Side-chain edits in a minibinder for a histidine triad protein

Our starting design was a 76-residue minibinder, modelled with one strand lying along the N-terminal segment of its target, a histidine triad nucleotide-binding protein from Chloroflexota.

The starting binder: GLPEYEYKPFFLNGKLYLMIWPVEDGKLISKPYPVLVHDNNLSDKEIFEVAEEVIREDLGVKESFKLRKQYGKVFQ

The target: MNTTKVSCIFCQILFEQSADMFLFKNDYCFAIRDINPVAKVHFLVIPNKHLTYLEEWDESSLNIIGKMVDVARKLADSEGIIDTGYRLSINQREDAGQMVDHLHLHVYGGEKLRRM

A model of the two together, with the target as the first chain:
Amino acid sequence: MNTTKVSCIFCQILFEQSADMFLFKNDYCFAIRDINPVAKVHFLVIPNKHLTYLEEWDESSLNIIGKMVDVARKLADSEGIIDTGYRLSINQREDAGQMVDHLHLHVYGGEKLRRM
Amino acid sequence: GLPEYEYKPFFLNGKLYLMIWPVEDGKLISKPYPVLVHDNNLSDKEIFEVAEEVIREDLGVKESFKLRKQYGKVFQ
């Protein structure tokens, strides 16, 4: 068996520093395209810090979530979906269907989305 | 009941990964774990066998478990 266990796929992506993957990267977050997109434009904004749930963020880093939303807005502009519209979502815990144990903000649009 | 797992292969930056989810009745019950598969030219059957081998290594060679392919989104 020729395998290596990875502790977190998003941390692995950040560690490997593959420039081709990053839509954006700075000292607190990065952005990549979703590999199973639900719309013509679908990317993720992911904090560099490995925390799974919003409740794990302390007061000293709470503003990073707001900064990530601003990154999402700027990337939506560069992707051409700011005027036509886009959706932001964070899937937290089982009822939301969270499948990766590292907080990530979905940003998607570029076509008519299903109503909530 | 038997331990249950779901798996999904995906490619990222030219590398083959498996995501493995420990589940019960379709609900995630513990931390999912990604696995880098160094041979990235495998058939579907071979990928299933790799997933089985990884899980068996964690549980013990003789333990039984349920394993099925997940068809949903990796980054859900």

All structures and binding changes here were computed, and none was checked by experiment.

In and just beyond the binder's third strand, P34, L36 and H38 made backbone hydrogen bonds with target V6, T4 and N2. Binder F10, L12 and Y17 gathered around target I9, while W21 and P32 lay against target M99. In the binder's tail, F75 nestled among target I9, F10, D34, I35 and L44. Each step edited the template, meaning the best design so far, and only an improvement was carried forward.

Step 1. We begin with K31I, at a binder loop lysine that rested against target D101. Carrying it, the binder was predicted to attach with about equal firmness. Isoleucine met D101 too, and binder L28 and Y33 picked up target M99 and K5. The positive charge apparently counted for little here.

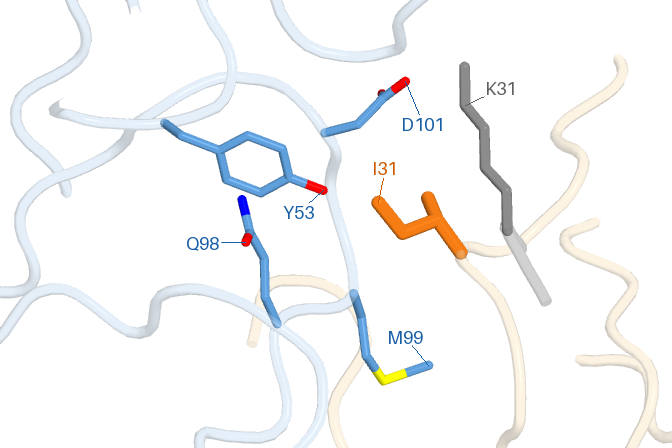
K31I near target Y53, Q98, M99 and D101, with the binders overlaid and the old side chain gray, the new one orange and target residues blue. Throughout, dashed lines are the polar contacts of just the one model drawn; only those that persist from model to model count as bonds in the text.

Step 2. L36R changed a third-strand leucine whose backbone paired with target T4. In this variant, the binder's modelled hold was essentially unchanged. Contacts shuffled elsewhere, but arginine kept the T4 bond, as we might expect of a bond between main-chain atoms.

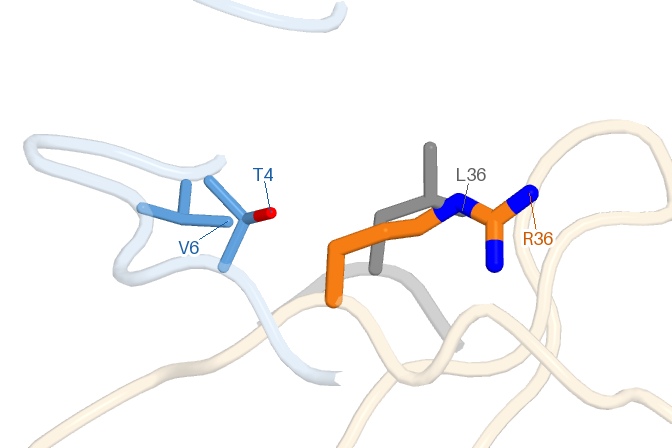
L36R beside target T4 and V6.

Step 3. L36H put histidine in the same place, opposite target T4. The predicted binding verdict was steady. Again the backbone bond survived, so with three quite different side chains faring alike, the strand pairing seemed to be what mattered.

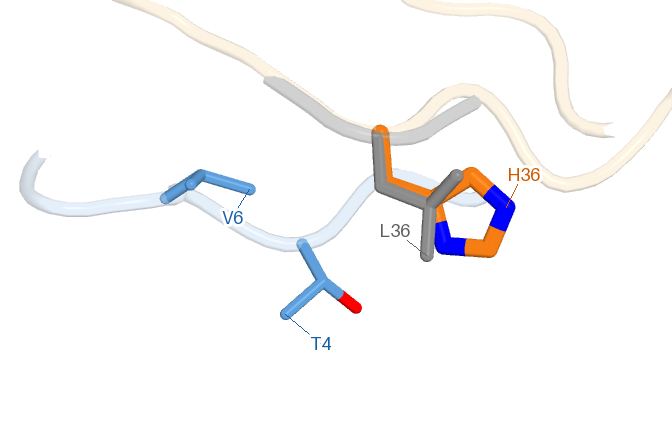
L36H beside target T4 and V6.

Step 4. V50I enlarged a residue in the binder's helix that only grazed target T3. The edit was computed to be affinity-neutral. Isoleucine brushed target M1 and T3, probably too lightly to bury much more surface.

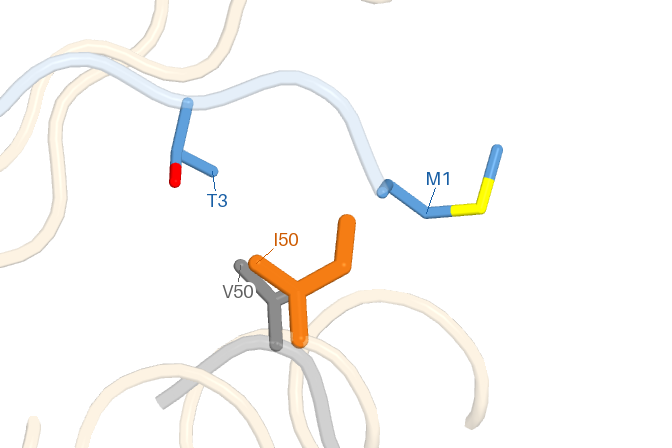
V50I with target M1 and T3.

Step 5. E53K reversed a charge on that helix, where glutamate leaned on target M1. With lysine, the binder was expected to attach about as firmly as before. The new side chain found no lasting partner, and the salt bridge from binder D58 to target K5 disappeared. Gains elsewhere, including binder V35 against target T4, may have compensated.

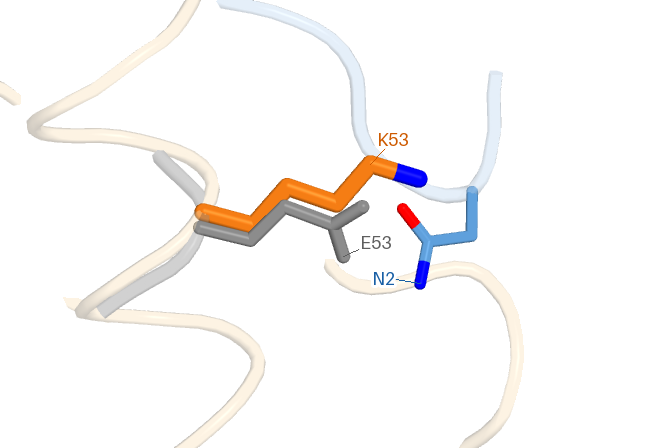
E53K near target N2, with the old binder laid onto the new pose.

Step 6. K15Y replaced a second-strand lysine that formed a salt bridge with target E16. The predicted hold stayed much the same. Tyrosine made no consistent target contact, while binder Q76 added a backbone bond to target V100. The bridge may have been worth little, as is common when water competes for the charges.

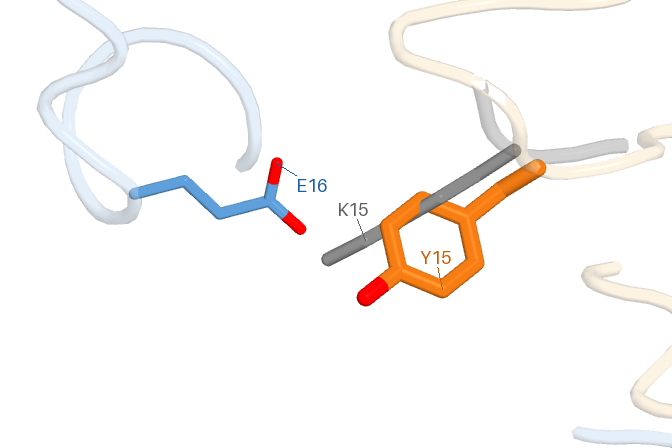
K15Y beside target E16.

Step 7. V37T and K73P came together. Binder V37 skimmed target N2 and T3 from the third strand, and loop residue K73 lay against target N36 and V38. The computed verdict on binding was no real change. Threonine skimmed the same residues, and proline kept only N36. Binder H38 lost its backbone bond to target N2 as Q76 gained one to target V100, perhaps an even trade. Neither edit was kept.

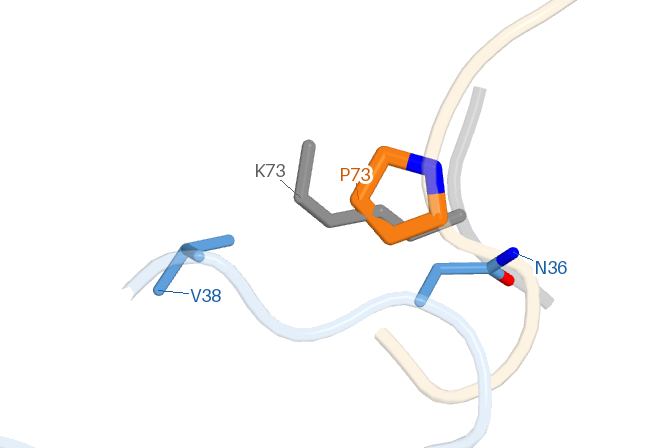
K73P with target N36 and V38.

Step 8. K27N shortened a binder loop residue that scarcely reached target E94. It was modelled as an affinity-neutral change. Asparagine had no regular partner, and presumably there had been little to lose.

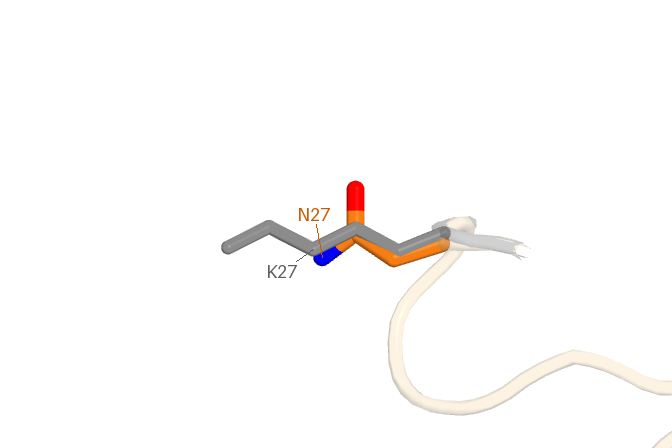
K27N with the binders overlaid and no target residue close enough to draw.

Step 9. K15R returned to the lysine paired with target E16. Carrying arginine, the binder was predicted to attach with similar firmness. The salt bridge persisted. Since keeping it and losing it to tyrosine came out alike, this pairing looked dispensable.

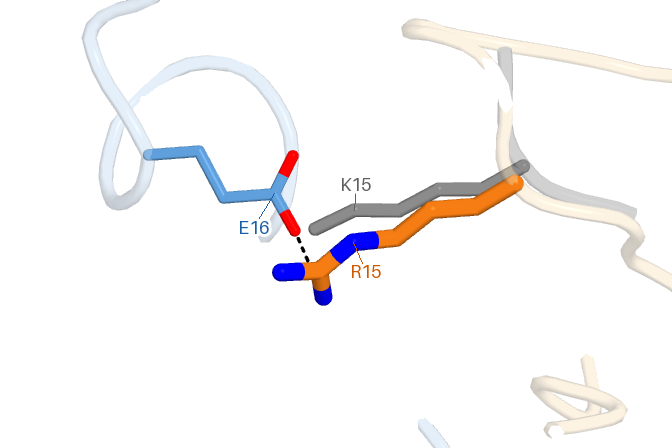
K15R beside target E16.

Step 10. Q76F altered the binder's terminal residue, which touched target M99 and bonded through its backbone to M99 and H104. The modelled hold was about unchanged, although the pose shifted. Phenylalanine lay among target I9, F10, I13, I32, D34 and I35, while binder L12 and Y17 let go of I9 and Y17 bonded to target Q12 and E16. The ring seemed to suit that largely hydrophobic patch, but at the price of existing contacts.

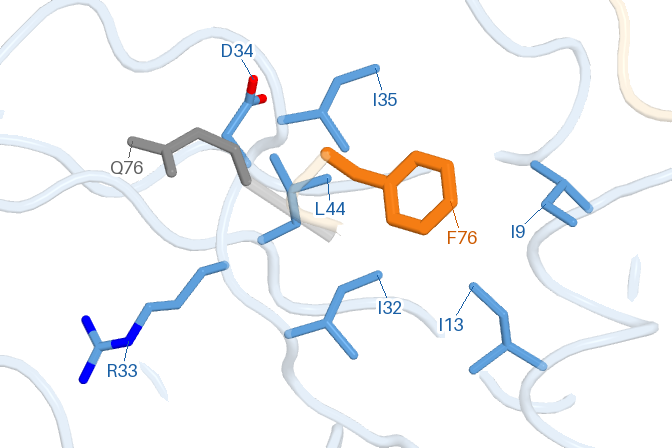
Q76F among target I9, I13, I32, R33, D34, I35 and L44, with the binders overlaid.

Step 11. W21P replaced the second-strand tryptophan resting on target M99. Predicted binding worsened greatly, and the edit was dropped. The variant could not be placed reliably, so there were no new contacts to read. Proline lacks a backbone NH and restricts backbone geometry, so it plausibly disrupted the binder's sheet.

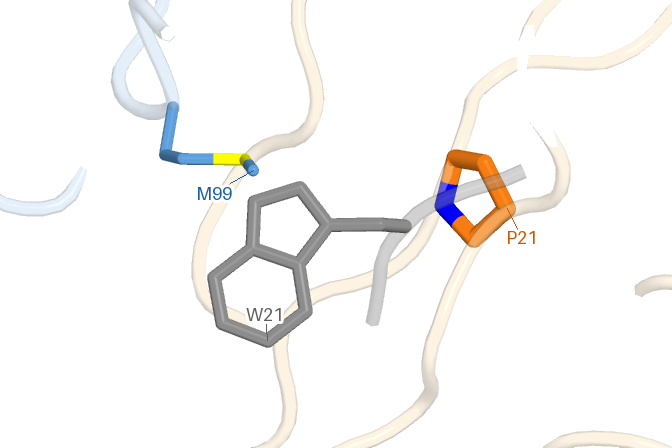
W21P in an overlay with target M99.

Step 12. K27R and S64P changed two binder loops, where K27 grazed target E94 and S64 had no stable target contact. Together they were computed to be affinity-neutral and were not kept. Neither new residue engaged the target, yet the pose moved: binder L12 and N13 met target E16 and gave up I9 and S18, respectively. These exchanges may have cancelled out.

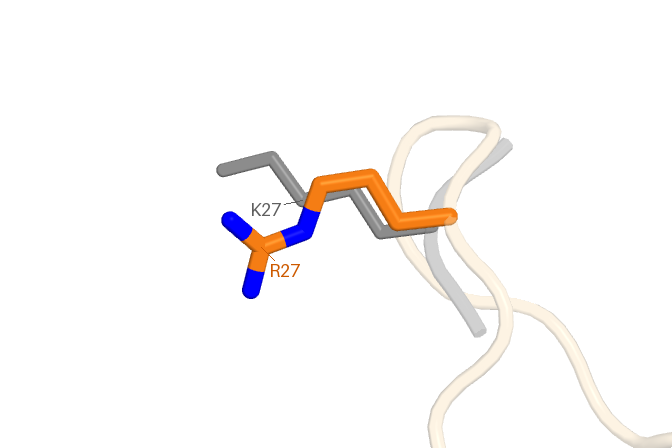
K27R with the binders overlaid and no target residue within drawing range.

Step 13. E57I replaced a helix glutamate in faint contact with target M1. Carrying it, the binder was predicted to attach far less firmly, and the template stood. No trustworthy pose emerged, and so faint a contact does not explain the loss. Perhaps the binder's own helix suffered from losing a charge or gaining a beta-branched residue.

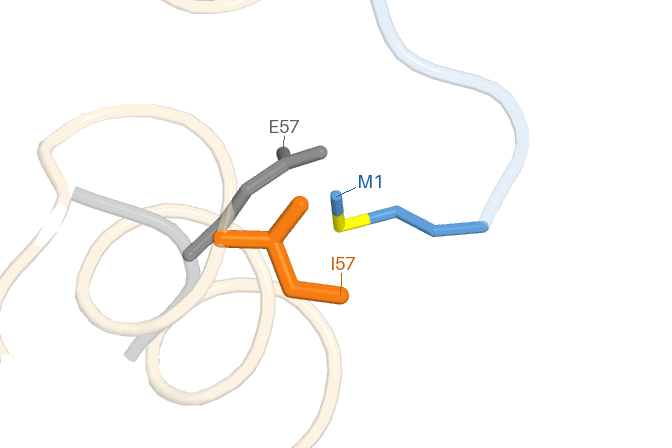
E57I in an overlay with target M1.

Step 14. Q76N shortened the terminal glutamine, whose backbone bonded to target M99 and H104. In this variant, the expected hold was about the same. Asparagine kept the M99 contacts and exchanged the H104 bond for bonds to target N91 and the backbone of G97. New hydrogen bonds displace bonds to water, which may be why they brought no clear gain.

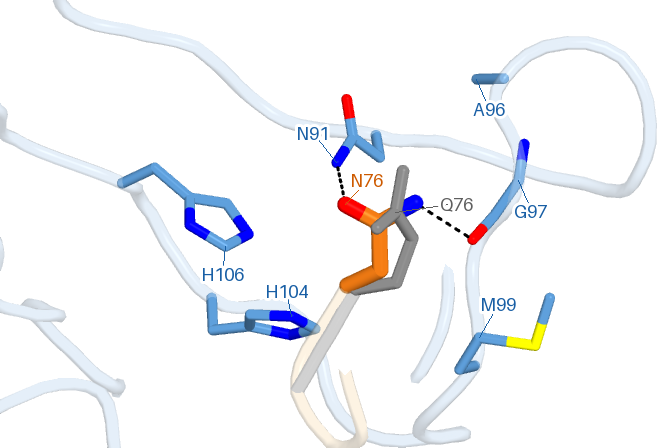
Q76N among target N91, A96, G97, M99, H104 and H106.

Step 15. P34I changed the third-strand proline that paired with the backbone of target V6 and touched V6 and I9. The predicted binding verdict was improved, and this variant became the template. Isoleucine kept the V6 bond and packing. Its neighbours Y33 and V35 gained contacts with target K5 and T4, and L28 with target M99, though the bridge from binder D58 to K5 was lost. Isoleucine favors strand geometry, so it probably helped this stretch settle along the target.

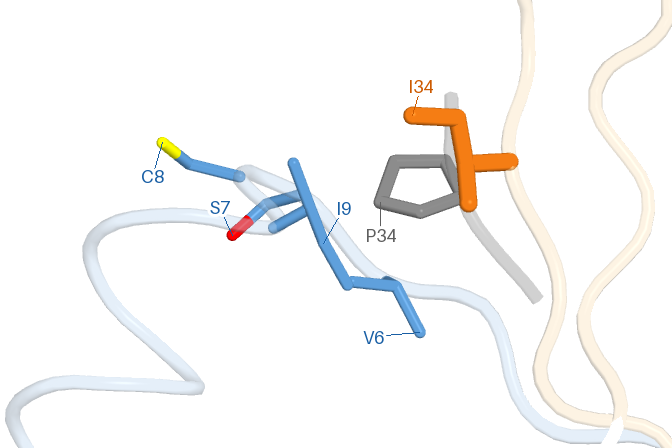
P34I beside target V6, S7, C8 and I9.

Step 16. W21M and K73P were made together on that template. W21 lay against target M99, while K73 touched target N36 and V38 and bonded to the N36 backbone. The pair was computed to enhance affinity, and both edits were carried forward. Methionine still met M99, proline only brushed N36, and binder L28 left M99, so the contacts offer no clear explanation. A flexible methionine may have fitted better, or proline may have steadied the tail, but neither was tested alone.

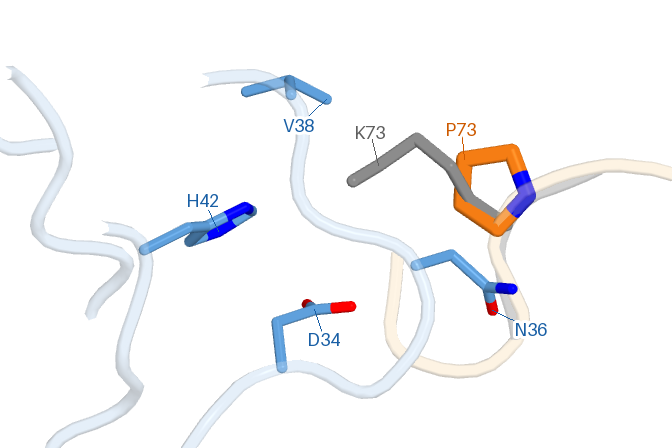
K73P near target D34, N36, V38 and H42.

Step 17. K27R now came by itself, at a lysine with no persistent target contact in this template. The binder was predicted to attach about as firmly, so lysine stayed. Arginine did form a salt bridge with target D95, but the cost of pinning down a long, hydrated side chain may have offset it.

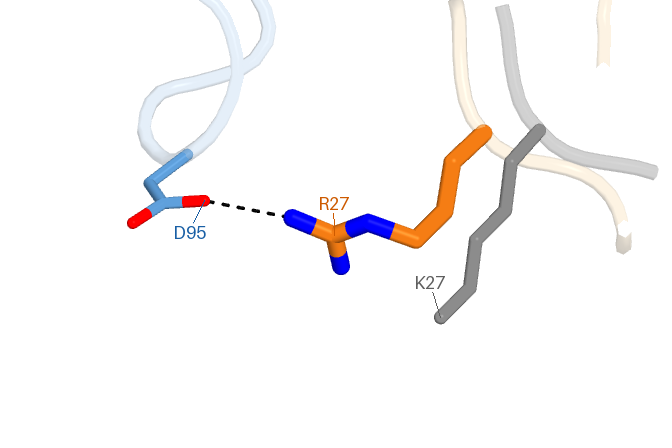
K27R beside target D95.

Step 18. Q70Y replaced a binder loop glutamine that had no settled partner on the target. The modelled hold was stronger, and the edit joined the template. Tyrosine lay against target M99, and binder F75 added target I32. Aromatic rings pair well with methionine, so covering more of M99 was the likely benefit.

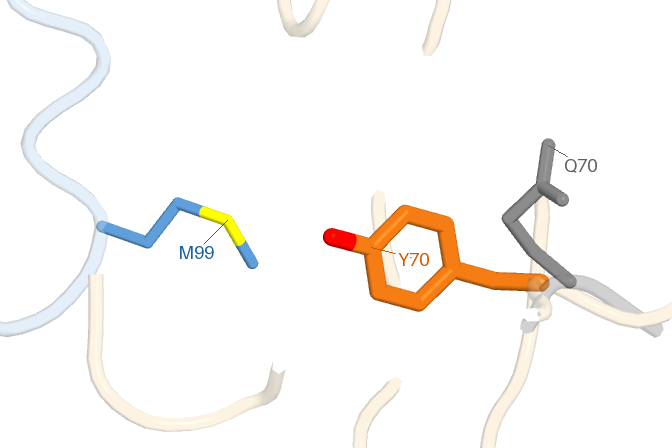
Q70Y beside target M99.

Step 19. D58E lengthened a helix residue that just reached target M1. The computed binding verdict was steady, and aspartate was retained. Glutamate rested on M1 and hydrogen-bonded to target T3, but binder I34 lost a contact it had by then made with target I9, possibly balancing the gain.

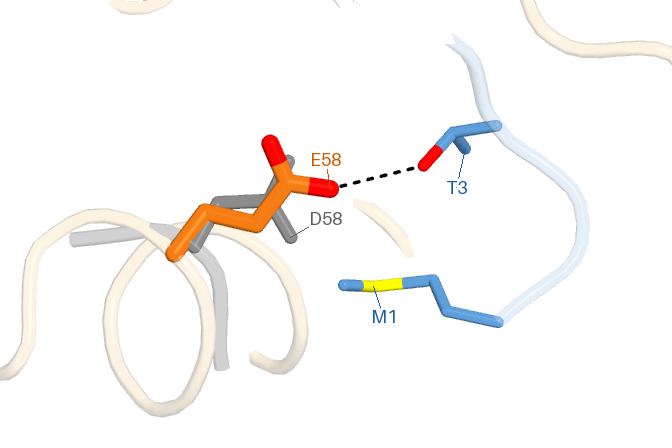
D58E with target M1 and T3.

The best design overall carried W21M, P34I, Q70Y and K73P, and its predicted binding was far better than that of the start.

Its sequence: GLPEYEYKPFFLNGKLYLMIMPVEDGKLISKPYIVLVHDNNLSDKEIFEVAEEVIREDLGVKESFKLRKYYGPVFQ

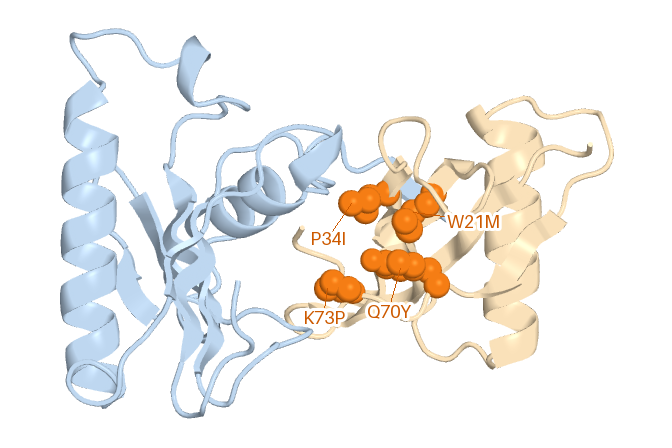
The whole final complex, with the target pale blue, the binder pale orange and the side chains of W21M, P34I, Q70Y and K73P as orange spheres.

So what does this target want from a binder? The predictions favored backbone pairing from binder positions 34, 36 and 38 to target V6, T4 and N2, with strand-friendly isoleucine over proline at 34 and a fairly free choice at 36. They favored nonpolar cover for target M99, including tyrosine at 70, while methionine at 21 was supported only in company with proline at 73. Hydrophobic and aromatic residues at binder 10, 12, 17, 74 and 75 covered the patch around target I9 and I35, although no edit tested them.

The predictions gave little reward for adjusting charges at binder 15, 27, 31 and 53, or for adding hydrogen bonds at 58 and 76. What they argued against was proline in the strand at 21 and isoleucine for the helix glutamate at 57, where a residue that had hardly met the target still appeared to matter.